Scientist: How does a helical minibinder grip a surface where greasy patches lie among polar side chains and exposed backbone? The target is an HU family DNA-binding protein from Alphaproteobacteria: MNKHDLIAAVAASTNLSKVDAANAIDSVLTVITKSLKKKEKVLLVGFGTFQVSKRKASEGRNPQTGEKIKIPAAIVPRFKASKALKDAIN

The starting binder is: MTLKELARRRVDAGKRILDAARNGDTDATTTTTTSDDEAIRAATEAATKALKSGDTTTATTIAYVLIVEGALTEIILDDNS

Predicted complex (target, then binder):
Amino acid sequence: MNKHDLIAAVAASTNLSKVDAANAIDSVLTVITKSLKKKEKVLLVGFGTFQVSKRKASEGRNPQTGEKIKIPAAIVPRFKASKALKDAIN
Amino acid sequence: MTLKELARRRVDAGKRILDAARNGDTDATTTTTTSDDEAIRAATEAATKALKSGDTTTATTIAYVLIVEGALTEIILDDNS
């Protein structure tokens, strides 16, 4: 499912036009992005929490070639699913 | 109340707020029921306050977030096998 399919599913579920559904999804993604830039969490009750984590610089190996791969430090987005979401998919 | 029913109520509440923001009708958002969950009540109150101060952009954003929160939860719970 890509973004286009997600927009269509949301429009059908909510009985909104595709334009309104697209605007809603874009607004939510923008708000989440802006909040994570400030290192603030975004909680969607009943769904989960969007937050940031720090990934330390490290090394790994390509299992196909054995080549050493350097993995730089970064701030990465994380999603923590709520209990309700975890239960729903099991 | 099931999580699916709660998600539907959030979508419905968000649509009411969205319509009010587009029509400038603050009366449509001034009343919640006791059966609405706390997320709906908080969003409706915040959106109503924004509309009364003339900030339709904030009200629209509140509505969009509430709609998407409910819709994503409902779609995921309504998985086809």

Colleague: Binder helix 4 lies across the target's helices and a strand, with helix 1 alongside. All structures and binding effects here are computed and would need experimental confirmation.

Scientist: Binder L18, in helix 1, grazes target L16. Is L18R predicted to harm or help the complex?

Colleague: To harm it greatly, leaving no reliable binding arrangement. A long, charged side chain probably suits this nonpolar spot poorly. The starting design remains the parent sequence.

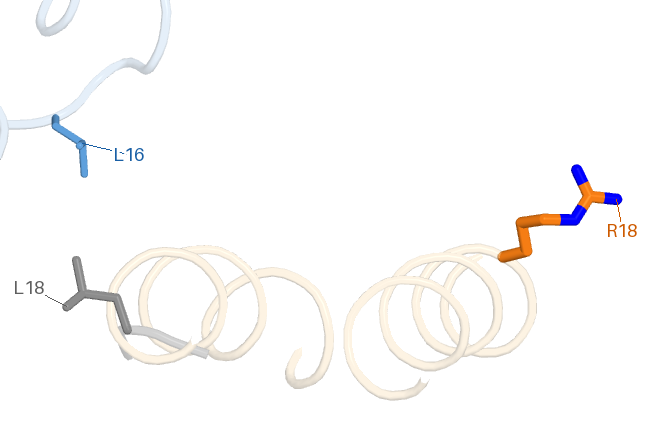
L18R overlaid on the parent's pose near target L16, with the old side chain gray, the new one orange and target residues blue. In every panel, a dashed line is a polar contact in that particular model; some don't hold up in repeat predictions, and the text doesn't count them.

Scientist: Binder V11 rests on target T14, while E69 meets target L44 and V45 and hydrogen-bonds to the V45 backbone. Does V11Q with E69A leave binding unchanged?

Colleague: No, predicted binding goes down. Q11 hydrogen-bonds to target S13, but A69 keeps only the L44 contact. Losing the backbone bond may matter, though either mutation could be responsible.

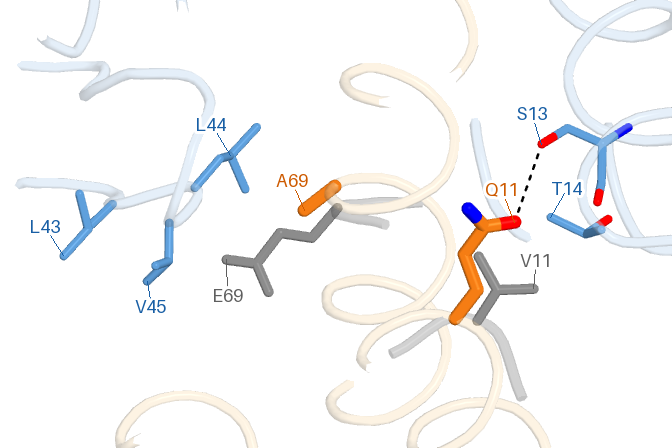
V11Q and E69A with target S13, T14, L44 and V45.

Scientist: Binder A39, in helix 3, has no lasting target contact, and E74, in helix 4, hydrogen-bonds to target S13. Does A39E with E74L favour or disfavour binding?

Colleague: It favours predicted binding and becomes the parent sequence. E39 only brushes target V45, L74 only brushes S13, and binder R10 loses its bond to the V45 backbone. These contacts don't explain the gain.

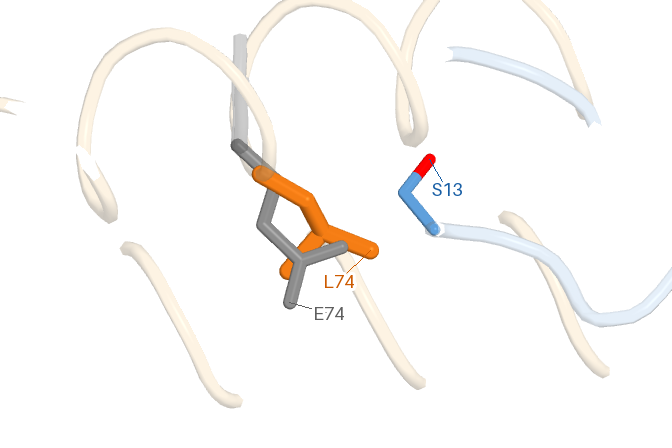
E74L beside target S13.

Scientist: Binder K15 hydrogen-bonds to the target's T14 backbone and leans on L16, while E39 skims V45. Does K15V with E39L weaken or strengthen the association?

Colleague: It weakens it in the model. V15 loses both contacts, probably lacking lysine's reach and donor group, while L39 still only skims V45. Their effects can't be separated.

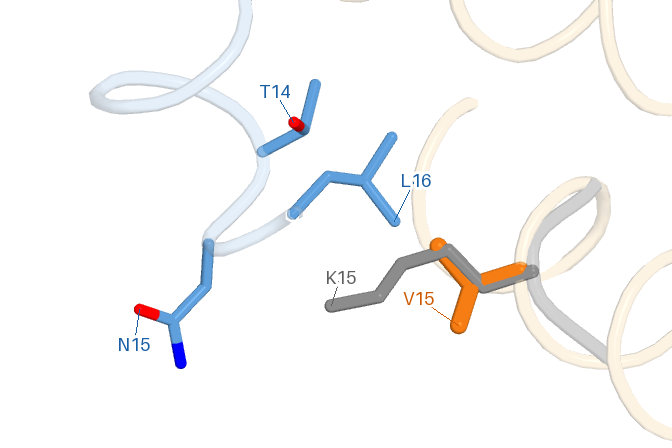
K15V near target T14, N15 and L16.

Scientist: Binder A71 lightly touches target V10, S13 and T14, and N80, in the terminal loop, rests on target A88. Would A71R with N80Q be a stronger or weaker candidate?

Colleague: Much weaker, the predictions suggest, with no dependable docking. Arginine may be too large for alanine's space, although N80Q could contribute.

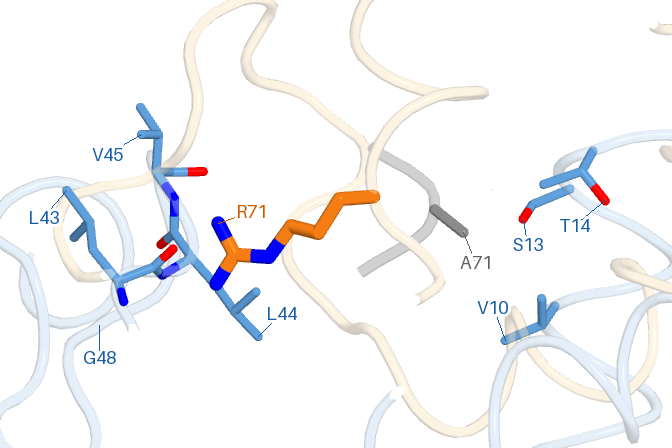
A71R overlaid on the parent's pose, with target V10, S13, T14, L44 and V45.

Scientist: Binder Y64 lies across target N23, A24 and S27, and E69 holds L44 and V45. Is the computed effect of Y64W with E69L enhancing, neutral or detrimental?

Colleague: Detrimental. W64 keeps those contacts and adds target D20, while L69 meets L44 and F47 but cannot make the V45 backbone bond. Both variants that replace E69 fare worse, which hints that this bond matters, though neither isolates it.

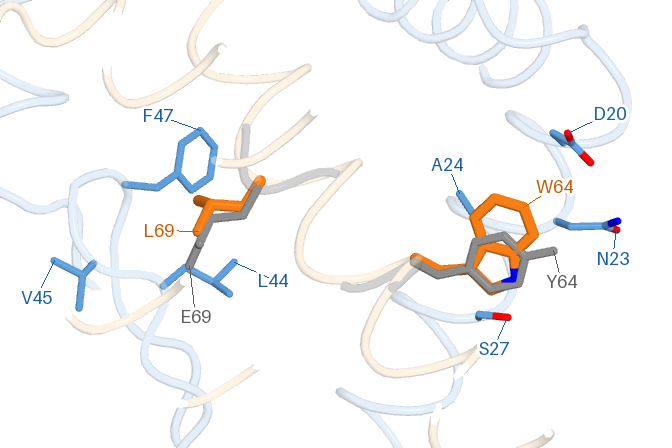
Y64W and E69L with target D20, N23, A24, S27, L44, V45 and F47.

Scientist: Binder V68 sits against target A24 and V28. Is V68I harmful or helpful?

Colleague: Neither; it is predicted to be roughly neutral, so the parent sequence stays. I68 also reaches target I25. There seems to be room for another methylene, but little reward.

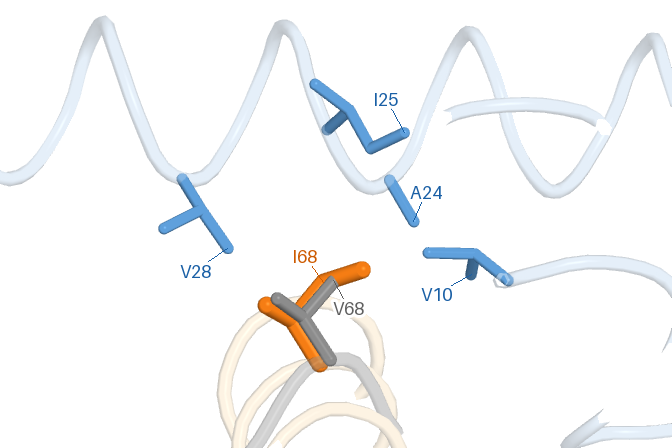
V68I among target V10, A24, I25 and V28.

Scientist: Does Y64T, replacing the binder's ring over target N23, A24 and S27, leave binding unchanged?

Colleague: No, predicted binding falls steeply, and the model finds no convincing placement. This mutation comes alone, so tyrosine matters, presumably because its broad ring covers a stretch of helix that threonine cannot span.

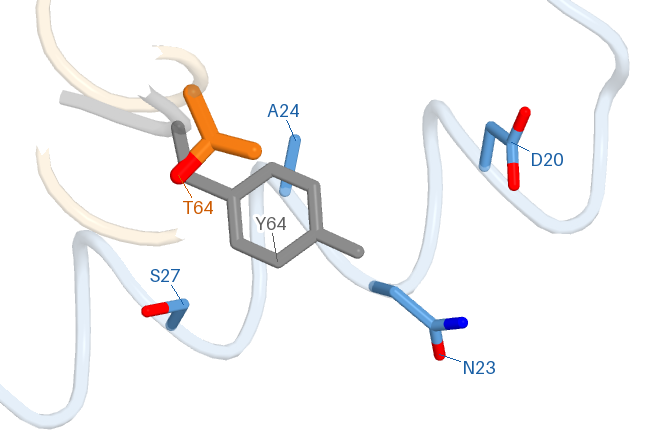
Y64T near target D20, N23, A24 and S27.

Scientist: Binder A71 sits just within reach of target V10, S13 and T14, and I75 contacts target A9. Comment on whether A71M with I75L favours binding.

Colleague: It disfavours predicted binding. M71 presses on all three neighbours, but L75 loses its hold, and binder V11 and I67 part from target T14 and L16. Extra bulk at 71 may wedge the surfaces apart, though I75L could also be the cause.

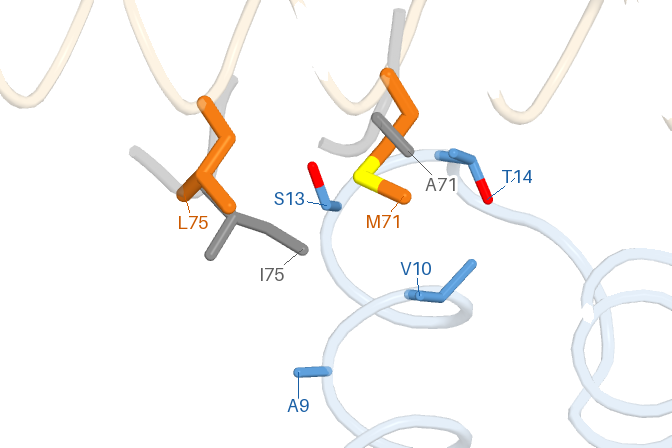
A71M and I75L with target A9, V10, S13 and T14.

Scientist: Binder K15 engages the target's T14 backbone and L16, and E39 brushes V45. Does K15Q with E39S weaken or strengthen the association?

Colleague: The computed association weakens. Q15 preserves both contacts, while S39 drifts free of the target and binder V65 loses target V28. Lysine's charge might count, but both K15 variants also replace E39, so the cause could lie there.

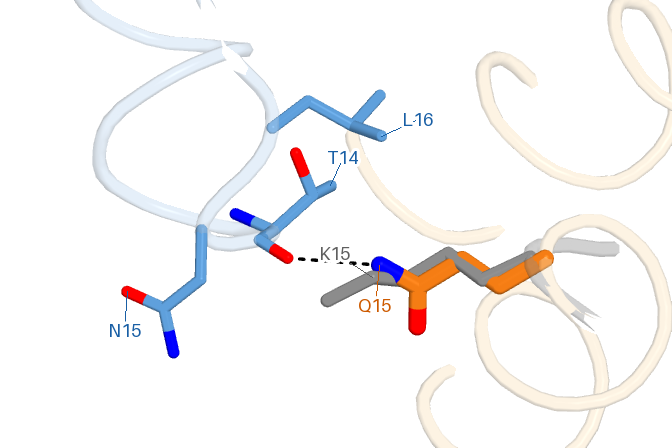
K15Q beside target T14, N15 and L16.

Scientist: Binder Y64 covers target N23, A24 and S27, and N80 meets A88. Would Y64V with N80G make a stronger or weaker candidate?

Colleague: Far weaker by prediction, with no trustworthy bound structure. Valine is shaped like threonine, so lost coverage at 64 is a plausible cause, although N80G may add to it.

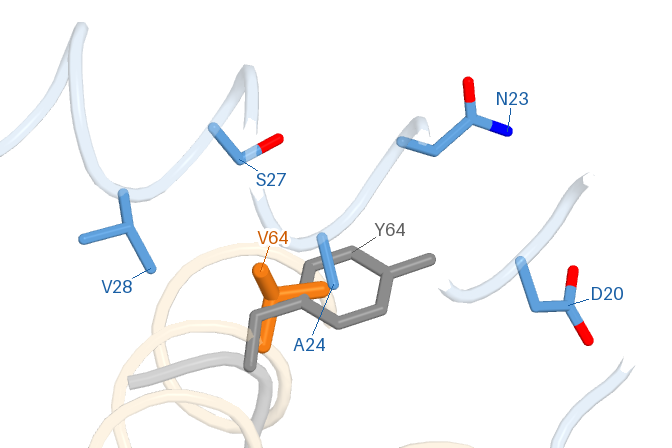
Y64V near target D20, N23, A24, S27 and V28.

Scientist: Take E39H with Y64G, changing the binder's light touch on target V45 and its ring over N23, A24 and S27. How would you classify the effect on affinity?

Colleague: Strongly detrimental in the model. H39 settles against V45, but binder E69 stops packing there, and G64 merely grazes target A24 and V28. Glycine removes the ring and may also loosen helix 4, though the mutations aren't separated.

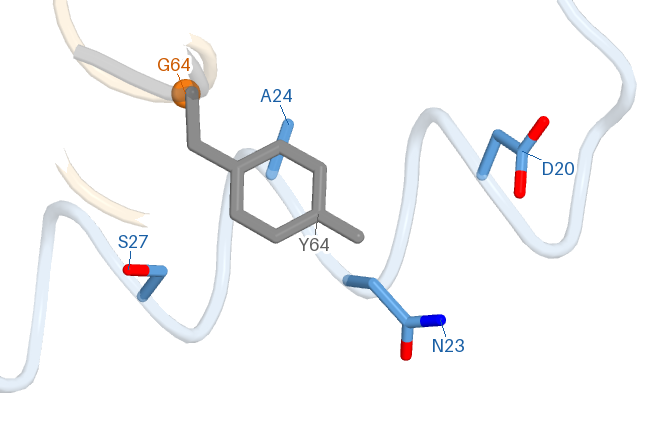
Y64G with target D20, N23, A24 and S27.

Scientist: Binder V65 contacts target V28, and D79, late in helix 4, has no stable target partner. Is V65F with D79N harmful or helpful?

Colleague: Helpful, as modelled, and it becomes the parent sequence. F65 now lies on V42 and L44 of the target's strand, while N79 still has no partner. An aromatic ring reaching that greasy patch is the likelier explanation, but removing the charge at 79 might contribute.

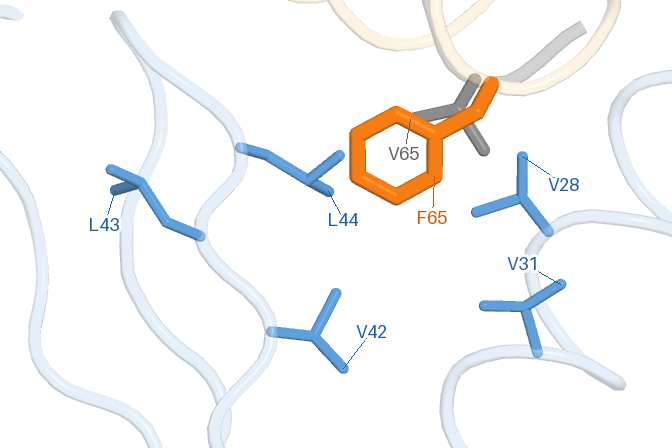
V65F with target V28, V31, V42 and L44.

Scientist: Binder I76 nestles against target F47 and L85. Does I76V leave binding unchanged?

Colleague: No, predicted binding goes up, and this is the new parent sequence. V76 keeps both contacts and adds target A84, while binder T73 now meets target G46. The smaller side chain may let helix 4 seat more closely.

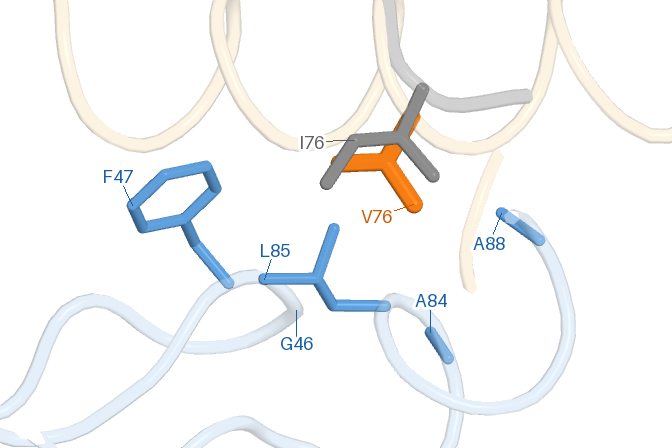
I76V among target G46, F47, A84, L85 and A88.

Scientist: In this parent sequence, binder Y64 still spans target N23, A24 and S27. Does Y64I favour or disfavour binding?

Colleague: It strongly disfavours predicted binding. I64 retains A24 and S27 but loses N23, and new contacts from binder F65 to target V31 and from N80 to the A88 backbone don't compensate. Hydrophobicity alone apparently cannot replace tyrosine's shape and reach.

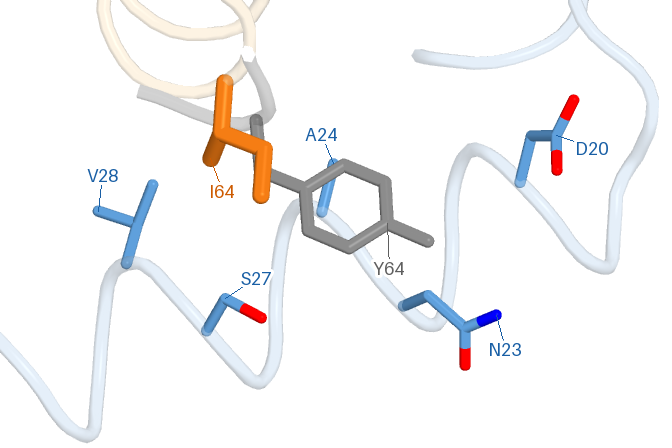
Y64I with target N23, A24, S27 and V28.

Scientist: Binder L3, in helix 1, brushes target V45, G46 and A84, and A71 sits on target V10. Does L3T with A71T weaken or strengthen the association?

Colleague: It is predicted to weaken it greatly. T3 loses contact, T71 shifts to target T14, and binder I75 lets go of target A9 and V10. Crowding at 71 would fit all three larger replacements, but each comes with a second mutation.

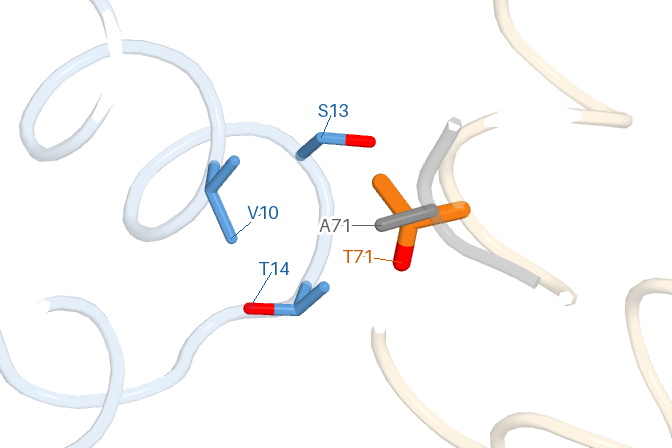
A71T beside target V10, S13 and T14.

Scientist: Which design comes out best overall?

Colleague: The one carrying A39E, V65F, E74L, I76V and D79N. It is predicted to bind far better than the start, with a confidently modelled interface: MTLKELARRRVDAGKRILDAARNGDTDATTTTTTSDDEEIRAATEAATKALKSGDTTTATTIAYFLIVEGALTLIVLDNNS

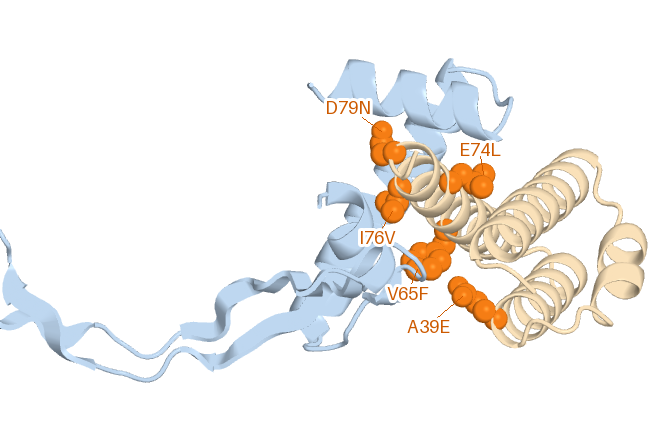
The final complex, with the target pale blue, the binder pale orange and side chains that differ from the start as orange spheres.

Scientist: So what does this target want from a binder?

Colleague: The predictions favour a closely fitted, mostly nonpolar face on binder helix 4. Tyrosine at 64 covers target N23, A24 and S27, and phenylalanine at 65 reaches V42 and L44. Valine or isoleucine serves at 68, and valine beats isoleucine at 76, against target F47, A84 and L85. Binder A71, L72 and I75 complete that face.

Around it, the favoured design hydrogen-bonds to the target backbone, from binder K15 to T14 and from E69 and T73 to V45, and binder R22 forms a salt bridge with target D20. The predictions argue against small or branched residues at 64 and arginine at 18, and more tentatively against enlarging A71 or replacing K15, E39 or E69.